Client: A lone tryptophan sits in this site on the target, a Helicobacter nuclear transport factor 2 family protein.

The target is: MTNISEYEAIIEVINTYLKGANSGKSELMKPAFANNAIMQGTNKDGSIVSGSIENLYKVIDESGEAKGAKSHIDVLYIGESIASVRVMIENWHGLHFTDLHQLFKSNGQWKIVAKAYHTH

The starting 67-residue minibinder is: MSPLERESDRLARKAAVIARDAVALLLVYVGTGQFKGANARQPSRALAKANRIQAKADRLQEQADNQ

Folding the sequences together gives this model.
Amino acid sequence: MTNISEYEAIIEVINTYLKGANSGKSELMKPAFANNAIMQGTNKDGSIVSGSIENLYKVIDESGEAKGAKSHIDVLYIGESIASVRVMIENWHGLHFTDLHQLFKSNGQWKIVAKAYHTH
Amino acid sequence: MSPLERESDRLARKAAVIARDAVALLLVYVGTGQFKGANARQPSRALAKANRIQAKADRLQEQADNQ
Repeated sequence: MTNISEYEAIIEVINTYLKGANSGKSELMKPAFANNAIMQGTNKDGSIVSGSIENLYKVIDESGEAKGAKSHIDVLYIGESIASVRVMIENWHGLHFTDLHQLFKSNGQWKIVAKAYHTH
Repeated sequence: MSPLERESDRLARKAAVIARDAVALLLVYVGTGQFKGANARQPSRALAKANRIQAKADRLQEQADNQ
């Protein structure tokens, strides 16, 4: 049965991701992701990215701090072991994104297993 | 807005555009496996330039604040 503590745990995972993204420090966001997490997305020029979440960590470390970024978290679904979350991001280095995060609960811990994003 | 604040704002907007374009390119090069050699240096140099321009904007804003 889904309860408030599960909702809060999922929000905390997404906030851990955002903390790393905004600070330019991938090490801060790594606890939010499964080790084998994947990322797929569309860049501003329309090119498609598909691969390991390690690609995100590299971008974060190279881009530096994003001081003016704003975000909003929408929990779309919470089940017993799966969850889906949408994140709207404005002004991350002047870029705007919509993220979809799929989360999986294993050994009592929620982790992001797949990130999909669209650059606006 | 004072002349110093107007110039500071202009430089900050210029720096923001340069940084945005540099990070957009970084996303492409990393995501497509092209982040090496000149392709890695290009966005890095652009971010450094944006930082220098922003630093100048900050100095002008500080001068305006002290008037």

Consultant: That is Trp92, on a strand, and the site also includes a target helix running through Asn55 to Ser63. All structures and binding outcomes here are computed, not measured.

Client: Binder Ser44, on the second helix, has no steady target contact. Is the serine 44 to arginine variant predicted to bind more tightly than the start?

Consultant: Yes, far more tightly. Arg44 forms a salt bridge with target Glu62, probably supplying reach and charge that serine lacks. This becomes the incumbent, the design that further changes build on.

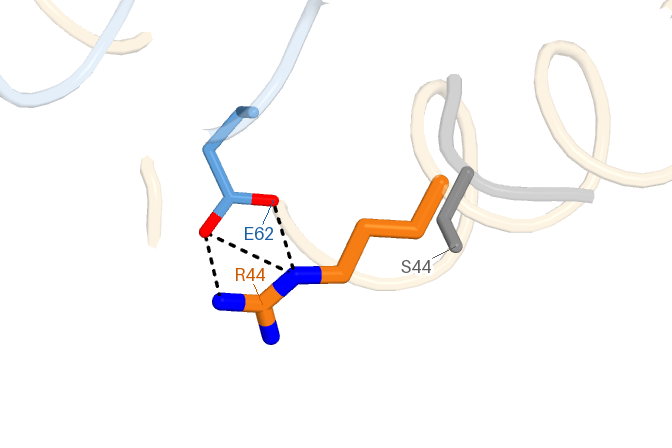
Serine 44 to arginine beside target Glu62, with the old side chain gray, the new orange and target residues blue. Each close-up shows one of several predicted models, with close polar atoms joined by dashes; only those that persist from model to model count as bonds in the text.

Client: Binder Val23 rests against target Ser63, Trp92, His93 and Leu95. Imagine valine 23 to phenylalanine: how would predicted affinity compare?

Consultant: Far lower, with no reliable pose. The ring is probably too large for that space.

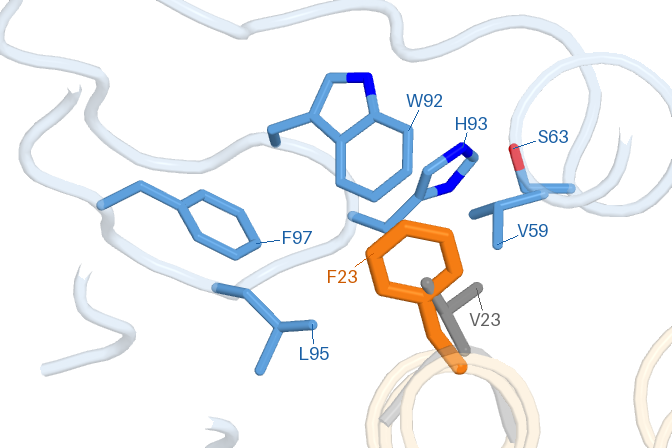
Valine 23 to phenylalanine, laid onto the incumbent's pose, near target Ser63, Trp92, His93 and Leu95.

Client: Binder Val28 lies against target Asn43. Where do predictions put valine 28 to leucine: stronger, weaker or unchanged?

Consultant: Weaker. Leucine only grazes target Asn43, Asp45 and Ser47, suggesting that a longer greasy chain fits this polar edge poorly.

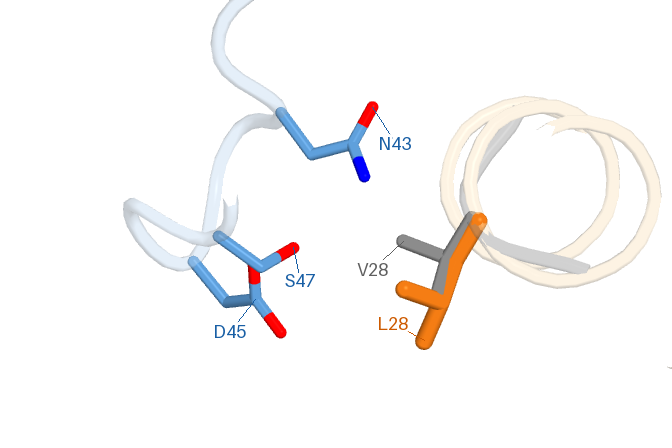
Valine 28 to leucine near target Asn43, Asp45 and Ser47.

Client: Phe35, in the binder's loop, leans on target Lys58 and Glu62, while binder Leu47 brushes Glu62 and Ser63. What is the impact of phenylalanine 35 to alanine with leucine 47 to isoleucine?

Consultant: Strongly negative, in the predictions. Ala35 loses steady contact and Ile47 stays marginal. Binder positions 23, 26 and 28 lose some packing, despite new backbone hydrogen bonds to target Asn43 and Asn55. Losing the ring is a plausible cause, but neither change is isolated.

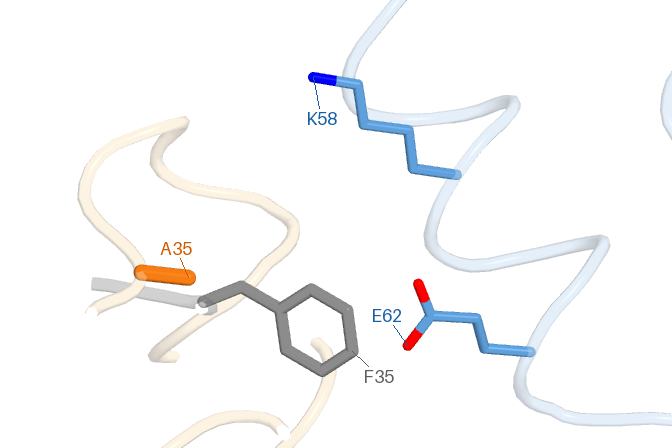
Phenylalanine 35 to alanine near target Lys58 and Glu62.

Client: Binder Arg20 meets target Gly94 and Leu95, and binder Leu26 meets Val59, Glu62 and Ser63. Does arginine 20 to leucine with leucine 26 to asparagine weaken or strengthen binding?

Consultant: It greatly weakens predicted binding, leaving no dependable pose. Shortening one side chain or making the other polar could each spoil the packing.

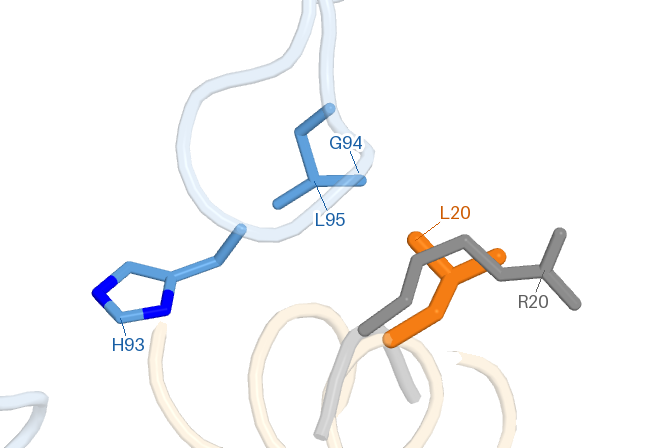
Arginine 20 to leucine, laid onto the incumbent's pose, near target His93, Gly94 and Leu95.

Client: Binder Arg44 pairs with target Glu62. With arginine 44 to leucine, is binding tightened or loosened?

Consultant: Greatly loosened, as modelled, and the binder's placement becomes uncertain. Leucine, like serine, cannot form the salt bridge, which supports charge pairing as arginine's contribution.

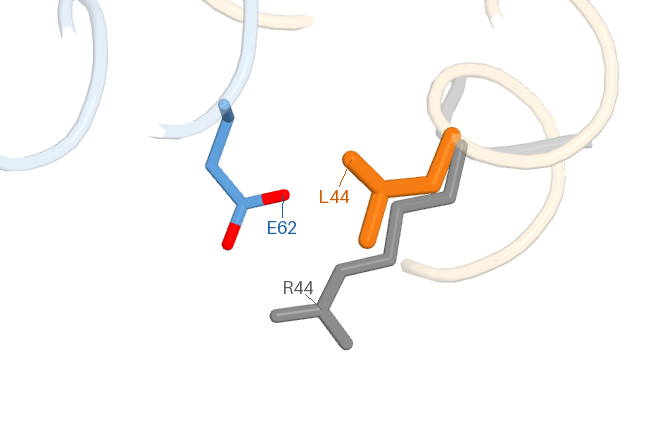
Arginine 44 to leucine, laid onto the incumbent's pose, beside target Glu62.

Client: Back to binder Val28, against target Asn43. Does the valine 28 to methionine variant bind more tightly than the incumbent?

Consultant: No, it is predicted to bind less tightly. Methionine merely skims target Asn43, Asp45 and Ser47, as leucine does, so compact valine seems the better shape.

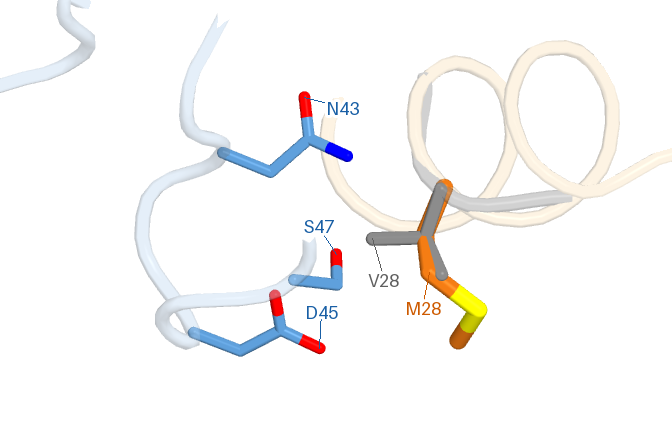
Valine 28 to methionine near target Asn43, Asp45 and Ser47.

Client: Binder Gly31 lightly touches target Val49 and Asn55. Imagine only glycine 31 to asparagine: how would affinity compare?

Consultant: Computed affinity is far lower, and no convincing pose emerges. The helix probably passes too close to the target to accommodate this side chain.

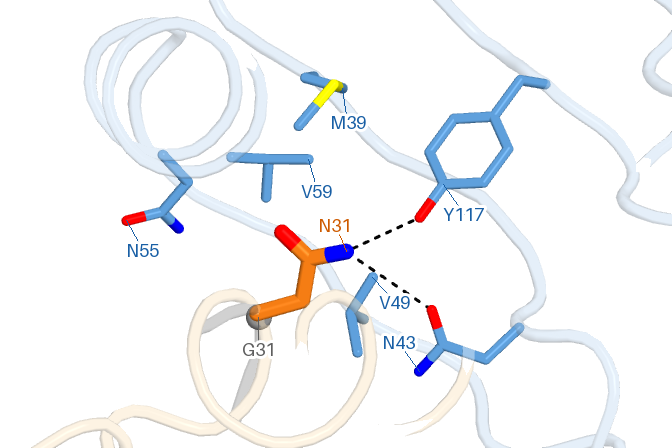
Glycine 31 to asparagine near target Asn43, Val49, Asn55 and Tyr117.

Client: Binder Val23 nestles among target Ser63, Trp92, His93 and Leu95. Is valine 23 to histidine stronger, weaker or unchanged?

Consultant: Much weaker, by prediction. Histidine keeps Ser63 and hydrogen-bonds to His93, but loses Trp92 and Leu95, while binder Phe35 leaves target Lys58. A hydrogen bond apparently cannot replace a snug nonpolar fit.

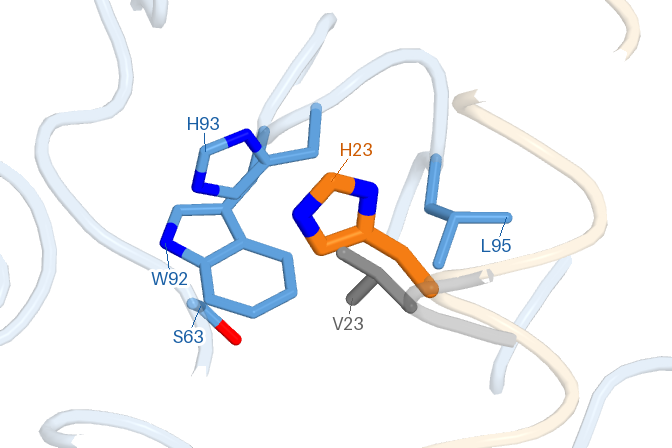
Valine 23 to histidine near target Ser63, Trp92, His93 and Leu95.

Client: Binder Leu27 presses on target Val59 and Phe97. How would you describe the impact of leucine 27 to isoleucine?

Consultant: Positive, the predictions say, and this becomes the incumbent. Ile27 contacts only Val59 here, binder Leu26 loses Val59, and binder Arg44 nears the like-charged target Lys58. These contacts do not explain the gain.

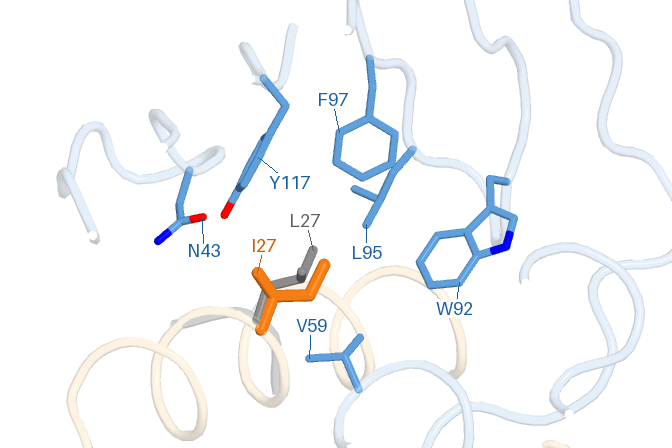
Leucine 27 to isoleucine near target Val59, Trp92, Leu95 and Phe97.

Client: Binder Gln42 has no lasting target contact. Does glutamine 42 to glutamate weaken or strengthen binding?

Consultant: Neither; predicted binding is about steady, so the incumbent stays. Binder Leu26 regains target Val59, but Glu42 also lacks a partner, probably explaining why its charge matters little.

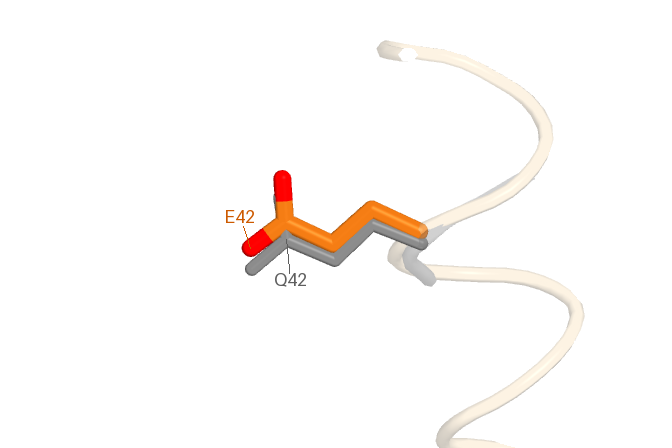
Glutamine 42 to glutamate, with no target residue close enough to draw.

Client: Binder Arg20 touches target Gly94 and Leu95, and binder Val30 touches Asn55, Lys58 and Val59. With arginine 20 to glycine and valine 30 to glutamine, is binding tightened or loosened?

Consultant: Sharply loosened, by computation, with no trustworthy pose. Glycine may cost packing and helix stability, while glutamine puts a polar group into a packed spot. Their effects cannot be separated.

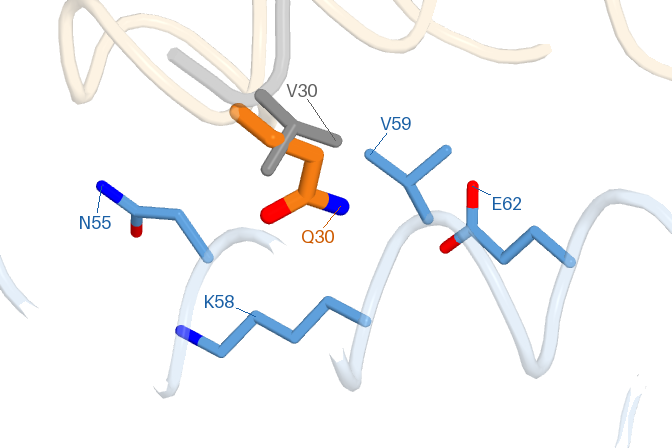
Valine 30 to glutamine near target Asn55, Lys58, Val59 and Glu62.

Client: Binder Ala24 sits against target Leu95. Does the alanine 24 to aspartate variant bind more tightly than the incumbent?

Consultant: No, less tightly in the model. Aspartate only brushes target Lys44 and Leu95. A charge beside leucine is probably costly, and no salt bridge with the lysine compensates.

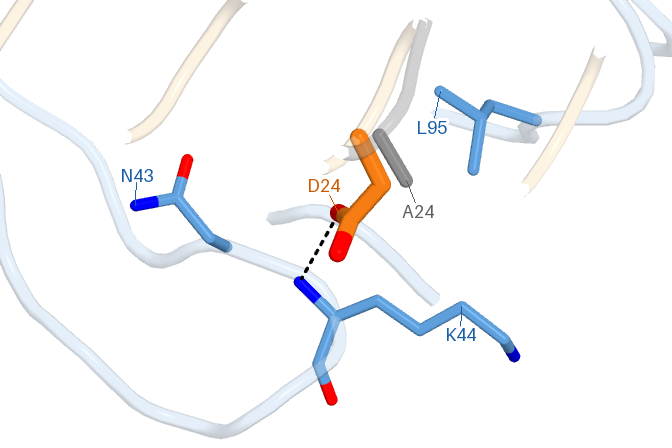
Alanine 24 to aspartate near target Asn43, Lys44 and Leu95.

Client: Neither Ala19 nor Ala50 of the binder steadily touches the target. Imagine alanine 19 to arginine with alanine 50 to serine: how would affinity compare?

Consultant: Predicted affinity is higher, and both changes enter the incumbent. Arg19 hydrogen-bonds to the backbone of target Ser63 and lies against His93, while binder Leu26 regains Val59. Ser50 finds no partner, so arginine is the likelier contributor, though it is not tested alone.

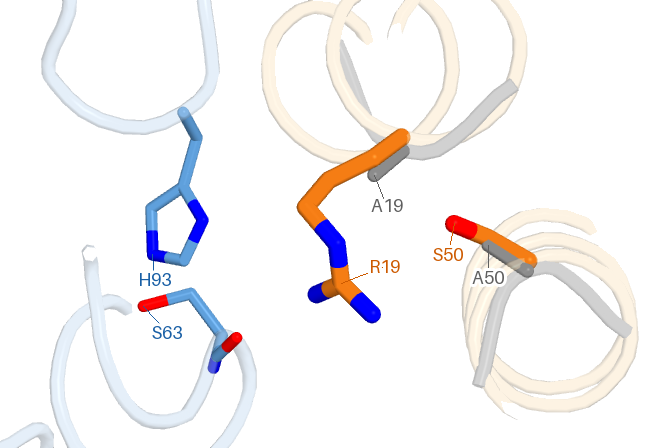
Alanine 19 to arginine and alanine 50 to serine, with target Ser63 and His93.

Client: Binder Arg19 now holds target Ser63 and His93, and binder Val30 meets Asn55, Lys58 and Val59. Is arginine 19 to glutamine with valine 30 to leucine stronger, weaker or unchanged?

Consultant: Predicted to be much weaker. Gln19 scarcely reaches His93, and Leu30 trades Asn55 for Glu62. Binder Leu26 and Phe35 lose some packing, though the Gly31 backbone gains a hydrogen bond to target Asn55. Lost reach, added bulk or both could be responsible.

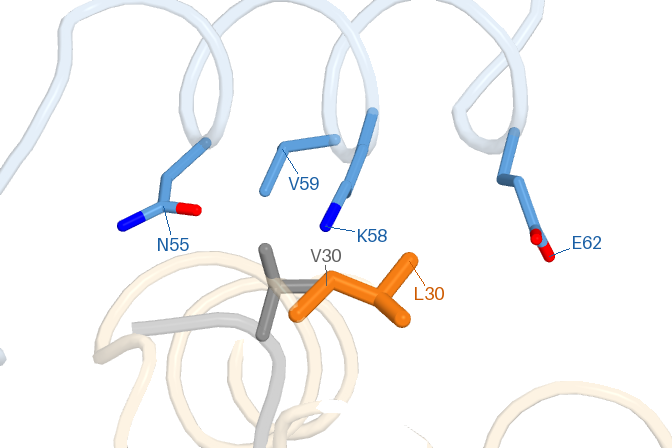
Valine 30 to leucine near target Asn55, Lys58, Val59 and Glu62.

Client: With binder Val30 against target Asn55, Lys58 and Val59, what is the impact of valine 30 to asparagine alone?

Consultant: Strongly negative, as computed. Asparagine keeps Lys58 and Val59 and hydrogen-bonds to target Glu62, but loses Asn55, and binder Leu26 and Phe35 again shed contacts. Valine's shape probably helps seat those neighbors.

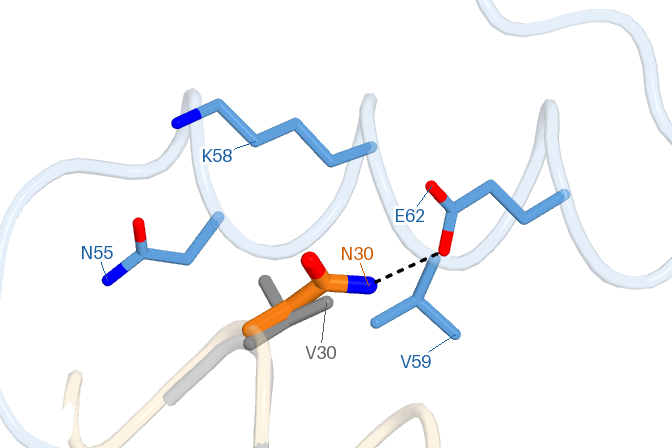
Valine 30 to asparagine near target Asn55, Lys58, Val59 and Glu62.

Client: Which design comes out best overall?

Consultant: The one carrying serine 44 to arginine, leucine 27 to isoleucine, alanine 19 to arginine and alanine 50 to serine. It is predicted to bind far better than the start, with a confidently modelled interface.

Its sequence is: MSPLERESDRLARKAAVIRRDAVALLIVYVGTGQFKGANARQPRRALAKSNRIQAKADRLQEQADNQ

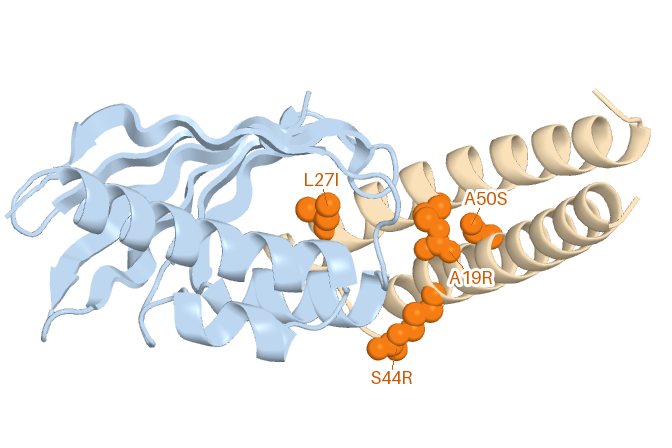
The whole final complex, target pale blue and binder pale orange, with side chains that differ from the start as orange spheres.

Client: So what does this target want from a binder?

Consultant: The predictions favor a compact nonpolar face on the binder's first helix: Val23 against target Trp92 and Leu95, Ala24 against Leu95, Val28 against Asn43, Val30 against Lys58 and Val59, and a bare Gly31. They prefer isoleucine at binder position 27, which meets target Val59 and Phe97 in the final model.

Around that face, they favor binder Arg44 pairing with target Glu62. Binder Arg19, Arg20, Leu26 and Phe35 also look worth keeping, though that evidence comes from paired changes. They disfavor larger or polar replacements for the small residues on that face, even ones that add a hydrogen bond.